Substitutions in a nanobody directed at an HPF/RaiA family protein

The target was an HPF/RaiA family ribosome-associated protein from Actinomycetes, possibly a single domain of it.

Target sequence: MTALTEPTELSTPFTADDIALGGGYTQADRPLLADTLRQVTNRLARLSAPVEAEVSIKDRGSADTKTTLEVWVHGLPRMVATSSLADERAALNEVSAALVAQLNEASERREPMNNRQRRDTIRTS

Starting nanobody, numbered sequentially along the chain: QVQLVESGGGLVQAGGSLRLSCAASGFPVSEFLNAWYRQAPGKEREWVAAITALLGSTRYADSVKGRFTISRDNAKNTVYLQMNSLKPEDTAVYYCNVMDLSGEDYSKDYWGQGTQVTVSA

This is the structural model for those sequences.
């Protein structure tokens, strides 16, 4: 009697579950990632564009831990944020905030300088 | 060389359904970020739906959520857009797009030539 019919074609907002797990992370890390990457996932959810994302961690558990978040948005160059913080929560918060800053900057740079200041120095046939 | 061929467009009454196909050759569709875009006359091209390469996750523009479904058949190397409950405002040329994630330059994306969808009142 508890049959769930969730074969819905409804889309879901972009969440941390849509971020692919690169090296160093496993499915057991999903709650940590959902909590720490909320800022970047909320920002990505507002885009009207295709998005792919991946998070990874190198040398996990050591003082040399390196956390990387990569994001591809159609129409924008690949965006990468890294953190060398040994505290994993702090590292994830740092890459989340850094990626949001890159996304905000990319939307500001789309047209402003190319149209006015850099047009004379960029020659295309 | 990636080539994309859209099909399945046509004329349909409001409330009807169509299924668009994007047959790819040259690369497996599963290795690319796949998307559908549309462009109505006199309007800018707008994103409609996407399915991700790494996880197969789907996302939709607000205007089509609950009505459209993107899917992928890796055996046929084809991406689909199932369009239900069609409205006149869905009238547009629909384009398939794939984006290669291996480069830093988005100029490596590929477009089909488009298929016309016309929804009559």
């Amino acid at each position: 009697m508890t049959a769930l019919t969730e074969p819905t074609e409804l889309s879901t907002p972009f969440t941390a579950d849509d971020i692919a797990l690169g090296g160093g992370y496993t499915q057991a890390d999903r709650p940590l990632l959902a909590d720490t990457l909320r800022q970047v996932t909320n920002r990505l959810a507002r885009l009207s564009a295709p998005v792919e994302a991946e998070v990874s961690i190198k040398d996990r558990g050591s003082a040399d831990t390196k956390t990387t978040l990569e994001v591809w948005v159609h129409g924008l160059p690949r965006m990468v944020a890294t953190s060398s913080l040994a505290d994993e929560r702090a590292a994830l918060n740092e890459v989340s905030a850094a990626l949001v800053a890159q996304l905000n900057e990319a939307s500001e740079r789309r047209e402003p300088m190319n149209n006015r200041q850099r047009r004379d120095t960029i020659r295309t046939s | 060389q990636v080539q994309l061929v859209e099909s399945g467009g046509g004329l349909v009454q409001a409330g009807g359904s169509l299924r668009l196909s994007c047959a790819a050759s040259g690369f497996p569709v599963s290795e690319f970020l796949n998307a559908w875009y549309r462009q109505a006359p006199g309007k800018e091209r707008e994103w409609v739906a996407a399915i991700t390469a790494l996880l197969g996750s789907t996302r939709y523009a607000d205007s089509v959520k609950g009505r459209f479904t993107i899917s992928r058949d890796n055996a046929k190397n084809t991406v689909y857009l199932q369009m239900n409950s069609l409205k006149p405002e869905d009238t547009a040329v629909y384009y398939c797009n794939v984006m290669d994630l291996s480069g830093e330059d988005y100029s490596k994306d590929y477009w089909g030539q488009g298929t016309q969808v016309t929804v009559s009142a």

All structures and binding outcomes described here were computed, and none was measured.

1. After D109E, predicted binding remained comparable to that of the reference, meaning the best design so far and here the starting nanobody. Asp109, in CDR3, lay against target His74 and formed a hydrogen bond with it, and Glu109 did the same. The site apparently accommodated an acidic side chain longer by one methylene group. The substitution was not carried forward.

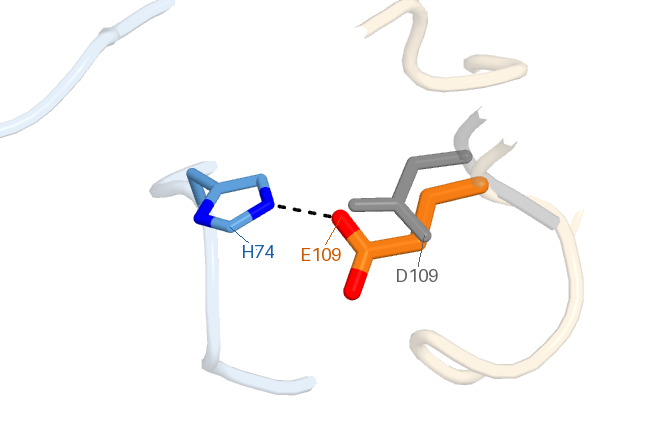
D109E beside target His74, with the old side chain in gray, the new one in orange and target residues in blue. The close-ups each come from a single predicted structure, whose polar contacts are dashed; the text follows the consensus of the predictions, so the two can differ.

2. A35T was expected to lower affinity for the target and was discarded. Both alanine and threonine at this CDR1 position touched target Pro50, but the pose shifted. Binder Tyr37 lost Pro50, binder Leu33 moved from target Val51 to Glu52, and binder Arg59 lost its hydrogen bond to the backbone of target Leu47. The space beside the proline ring was probably too tight for a branched, partly polar side chain.

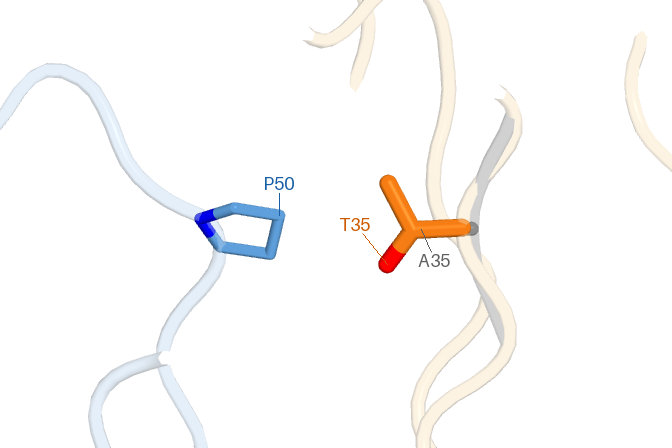
A35T and target Pro50, with the old binder superposed on the new pose.

3. For A35R, A53L and Y106R together, the model expected binding to fall steeply, and the reference was kept. No reliable arrangement of the complex emerged. In the reference, Ala35 met target Pro50, the backbone of CDR2 residue Ala53 was hydrogen-bonded to target Glu52, and CDR3 residue Tyr106 lay along the target loop from Gly75 to Pro77. Either arginine could have disrupted a largely nonpolar contact, but this variant could not apportion the loss.

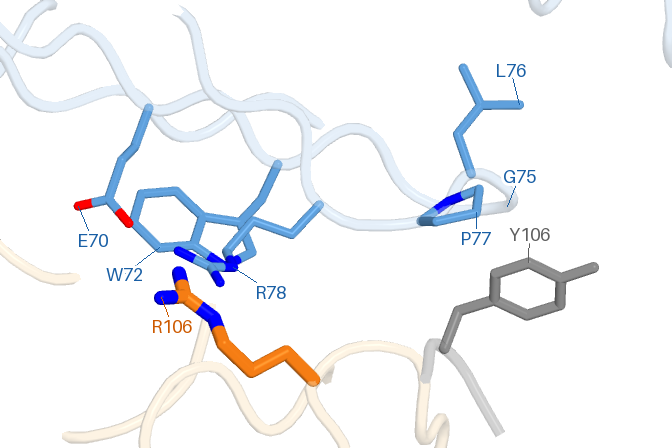
Y106R with target Glu70, Trp72 and Gly75 to Arg78, the variant superposed on the earlier design's pose.

4. Predicted binding after L33K deteriorated sharply, so the substitution was rejected. Leu33, in CDR1, had rested against target Pro50 and Val51, whereas the lysine variant could not be placed on the target with confidence. A likely cause was the cost of stripping water from a charged amine beside these hydrophobic residues, even with target Glu52 nearby.

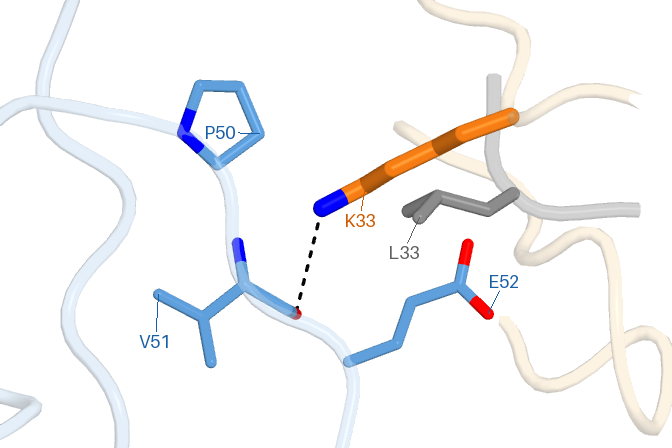
L33K with target Pro50, Val51 and Glu52.

5. N97R was expected to lower affinity greatly and was not retained. Asn97, at the base of CDR3, only grazed target His74, yet with arginine in its place the model found no dependable pose. The slight original contact did not explain so large a loss. Possibly the long, charged side chain crowded binder Tyr37, Met99, Asp109 and Trp111, which gathered around the same histidine.

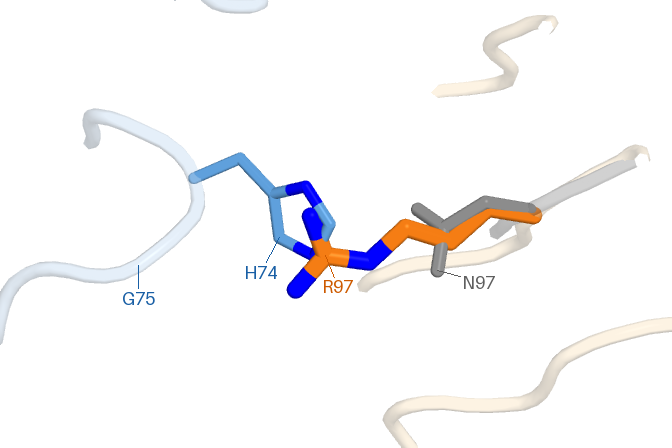
N97R with target His74 and Gly75, the variant superposed on the earlier design's pose.

6. For R59M, the model expected a large fall in binding, and the reference stood. Arg59, in CDR2, lay against target Phe14 and was hydrogen-bonded to the backbone of target Leu47 and Ala49. The methionine variant yielded no trustworthy complex. Methionine is similarly long and flexible but cannot donate side-chain hydrogen bonds to backbone carbonyls, which suggested that the guanidinium group anchored this target loop.

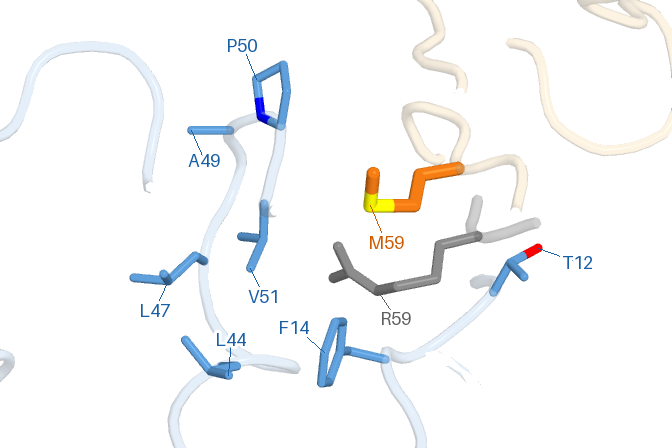
R59M with target Thr12, Phe14, Leu44, Leu47 and Ala49 to Val51.

7. With A50M, R59N and D109T combined, predicted binding deteriorated, and none was kept. The nanobody adopted a different pose. In CDR2, Met50 touched target Ala101, whereas Ala50 had met target Pro50, and Asn59 merely brushed target Asn104 in place of the arginine's loop contacts. Thr109 had no consistent partner, the hydrogen bond to target His74 having gone. Added bulk at the proline and the loss of polar anchors could each have displaced the binder.

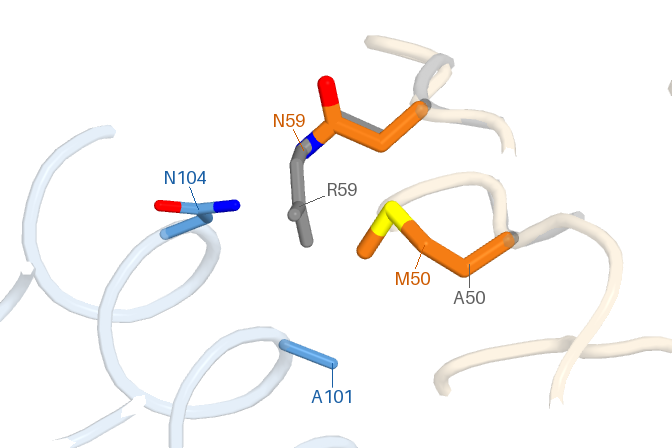
R59N and A50M with target Ala101 and Asn104, the old binder superposed on the new pose.

8. The CDR3 substitutions N97D, G103L and Y106F were together expected to lower affinity severely, and they were set aside. The binding mode became uncertain. The variant placed a negative charge at position 97 near target His74, replaced a flexible glycine that made no steady contact, and removed the hydroxyl from the ring lying along target Gly75 to Pro77. The earlier contacts did not reveal which change mattered.

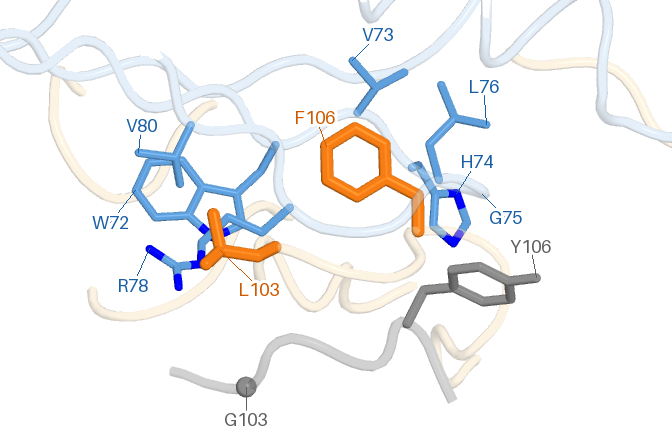
Y106F and G103L with target Trp72 to Leu76, Arg78 and Val80, the variant superposed on the earlier design's pose.

9. For D105G, the model expected binding to rise, and this variant became the reference. Asp105, in CDR3, had no consistent contact with the target, while Gly105 formed a backbone-to-backbone hydrogen bond with target Arg78. Because the bond involved only main-chain atoms, removing the aspartate may simply have let the loop settle against the target.

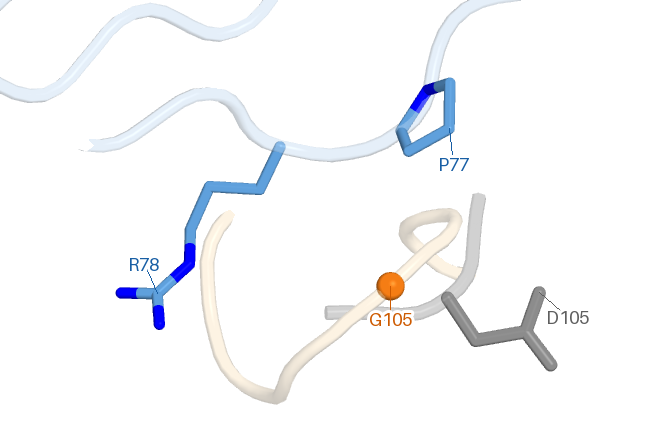
D105G with target Pro77 and Arg78, the old binder superposed on the new pose.

10. Predicted binding after T52Y deteriorated markedly, and the threonine was retained. Thr52, in CDR2, touched target Glu52. Tyr52 kept that contact, reached target Val51 and formed a hydrogen bond with its backbone, but the pose shifted. Binder Arg59 gained hydrogen bonds to the backbone of target Thr12 and Pro13, while binder Leu33, Ala35 and Trp47 lost target Val51, Pro50 and Ser48, respectively. The large ring seemed to win new contacts at the expense of the close fit around the proline.

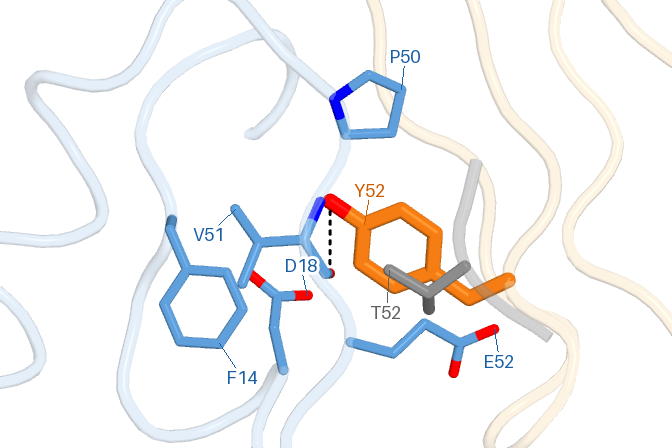
T52Y with target Phe14, Asp18, Pro50, Val51 and Glu52.

11. R59M, now in the Gly105 background, was expected to lower affinity greatly and was again rejected. This time a pose was obtained, in which Met59 lay against target Pro50 and Val51 instead of contacting Phe14 and bonding to the backbone of Leu47 and Ala49. Binder Ala35 and Tyr37 lost target Pro50, and binder Leu33 lost target Val51. As in variant 6, hydrophobic bulk appeared to be a poor replacement for the arginine's hydrogen bonds.

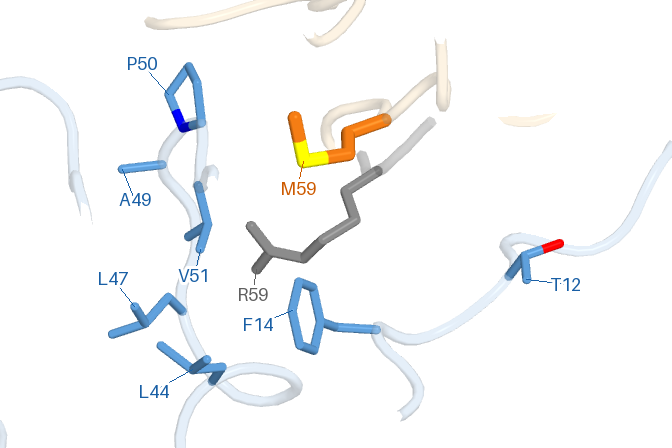
R59M in the Gly105 background, with target Thr12, Phe14, Leu44, Leu47 and Ala49 to Val51.

12. For L33I, L101Y and S107T together, the model expected binding to hold, and the reference was unchanged. Ile33 touched target Glu52 rather than Pro50 and Val51, and binder Ala35 lost the proline. In CDR3, Tyr101 reproduced the leucine's contacts with target Glu52 and Trp72, including the backbone hydrogen bond to Trp72. Thr107 skimmed target His74 to Leu76 as well as the tryptophan that Ser107 had grazed. These conservative or similarly nonpolar changes were tolerated as a set, although small gains and losses may have cancelled.

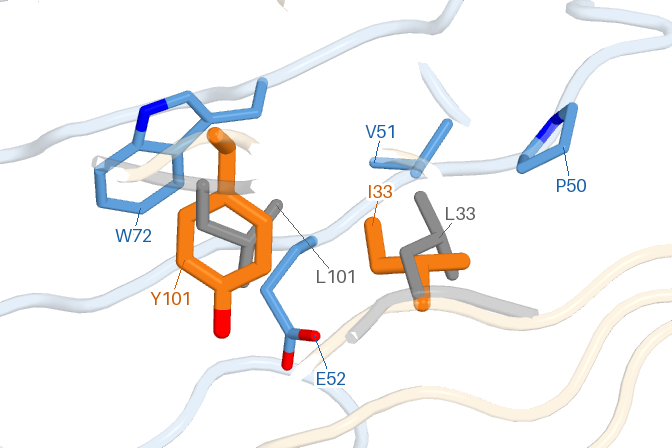
L101Y and L33I with target Pro50, Val51, Glu52 and Trp72, the old binder superposed on the new pose.

13. After L33E, predicted binding deteriorated drastically, and the substitution was dropped. The leucine's contacts with target Pro50 and Val51 gave way to no well-defined pose. Glutamate may have been repelled by target Glu52, but lysine had also fared badly, while isoleucine was tolerated in combination. The simpler inference was that this position needed a hydrophobic side chain and rejected charge of either sign.

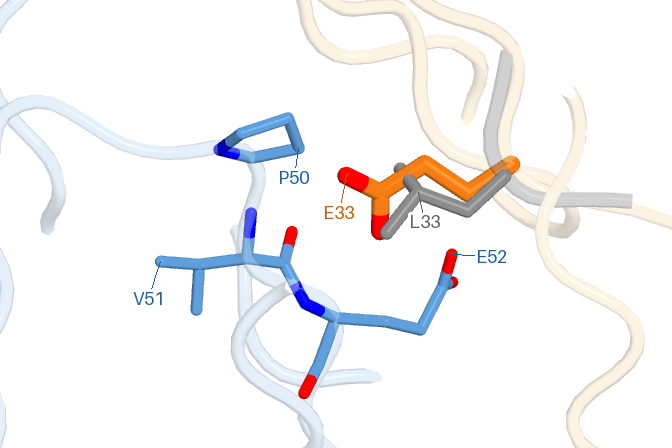
L33E with target Pro50, Val51 and Glu52, the variant superposed on the earlier design's pose.

14. A53R was expected to raise affinity and was adopted into the reference. Ala53 had engaged target Glu52 only through a backbone hydrogen bond. Arg53 preserved that bond and added a salt bridge to the same glutamate, although binder Leu33 lost target Val51. Here a positive charge had an acidic partner within reach on the target strand, which probably accounted for the gain.

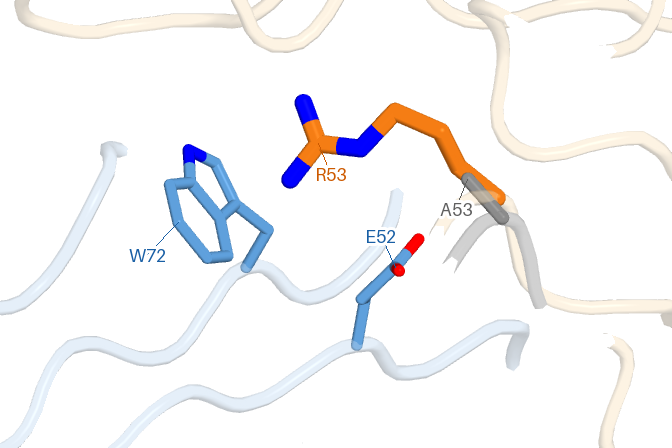
A53R with target Glu52 and Trp72.

15. For F32M, L54K and D109E together, the model expected binding to rise, and all three were carried forward. In CDR2, Lys54 kept the leucine's contact with target Ala20 and its backbone hydrogen bond to target Glu52, and added a salt bridge with target Glu54. The pose shifted, and binder Arg53 also paired with Glu54. Glu109 retained the hydrogen bond to target His74 and lay against that residue, while neither phenylalanine nor methionine at CDR1 position 32 made steady contact. Better charge pairing was a plausible explanation, especially as D109E alone had been neutral earlier, but L54K was never tested in isolation.

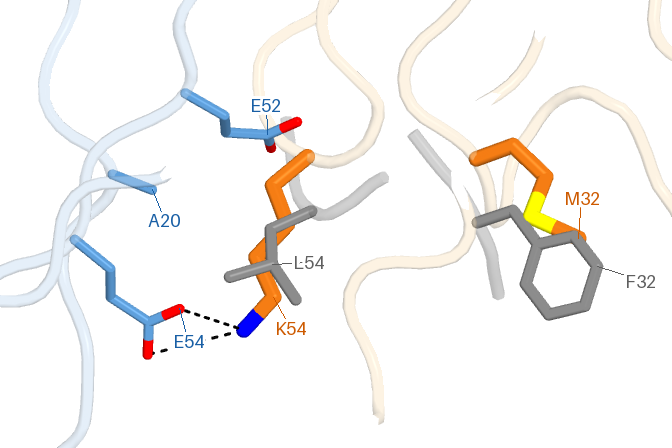
L54K and F32M with target Ala20, Glu52 and Glu54.

16. Predicted binding after R53I, S57A and G105L deteriorated sharply, and the reference was kept. Ile53 still touched target Glu52 and kept the backbone bond, but the salt bridges to Glu52 and Glu54 were lost. In CDR2, Ala57 only brushed target Asp18, to which Ser57 had been hydrogen-bonded. Leu105 preserved the backbone bond to target Arg78, so that bond did not require glycine. Binder Glu104 gained a backbone hydrogen bond to Arg78, and binder Tyr106 lost target Leu76. The loss of polar contacts with acidic residues was a likely cause, though the individual effects could not be separated.

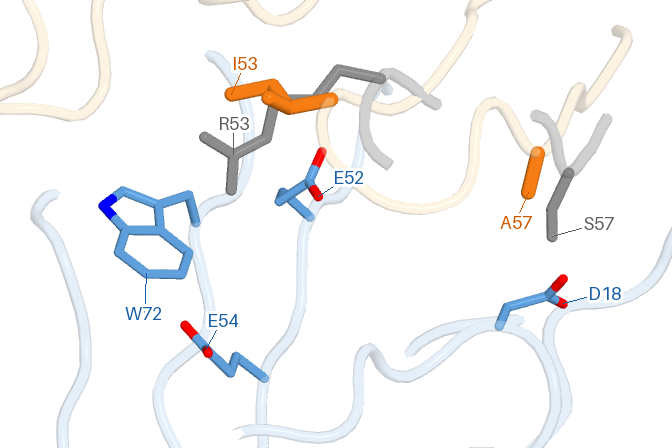
R53I and S57A with target Asp18, Glu52, Glu54 and Trp72.

17. A35R was expected to lower affinity greatly and was rejected. Alanine had fitted against target Pro50, whereas arginine left the model without a credible pose. This substitution alone might therefore have sufficed for the loss in variant 3. Together with the milder penalty for threonine, it suggested that the site had room for little more than a methyl group.

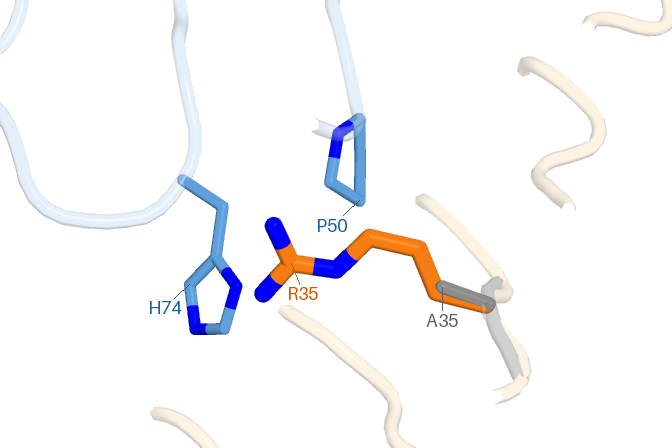
A35R with target Pro50 and His74, the variant superposed on the earlier design's pose.

The best design overall was variant 15, which carried F32M, A53R, L54K, D105G and D109E. Its interface was modelled with confidence, and it was predicted to bind far better than the starting nanobody.

Final sequence: QVQLVESGGGLVQAGGSLRLSCAASGFPVSEMLNAWYRQAPGKEREWVAAITRKLGSTRYADSVKGRFTISRDNAKNTVYLQMNSLKPEDTAVYYCNVMDLSGEGYSKEYWGQGTQVTVSA

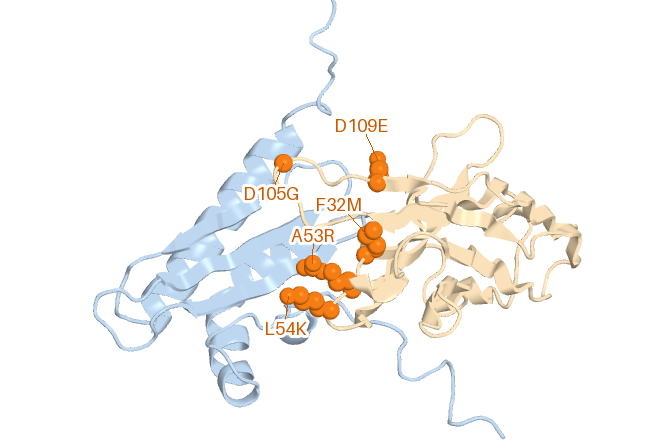
The final complex, with the target in pale blue, the binder in pale orange and side chains that differ from the start as orange spheres.

The predictions favored a close, largely nonpolar fit around target Pro50, supplied by a hydrophobic binder residue at position 33, small ones at 35 and 50, and the framework aromatics Tyr37 and Trp47. Beside this patch they favored arginine at binder position 59 for the backbone of target Leu47 and Ala49, and positive side chains at 53 and probably 54 for target Glu52 and Glu54. Binder Ser57 supplied a hydrogen bond to target Asp18, though its value was not isolated. In CDR3, aspartate or glutamate at 109 suited target His74, leucine or tyrosine at 101 suited target Trp72, Tyr106 covered the target loop from Gly75 to Pro77, and glycine was preferred to aspartate at 105, opposite target Arg78. The predictions weighed against charge at binder position 33, added bulk at 35 or 52, arginine at 97 and replacement of Arg59, even where the new side chain made contacts of its own.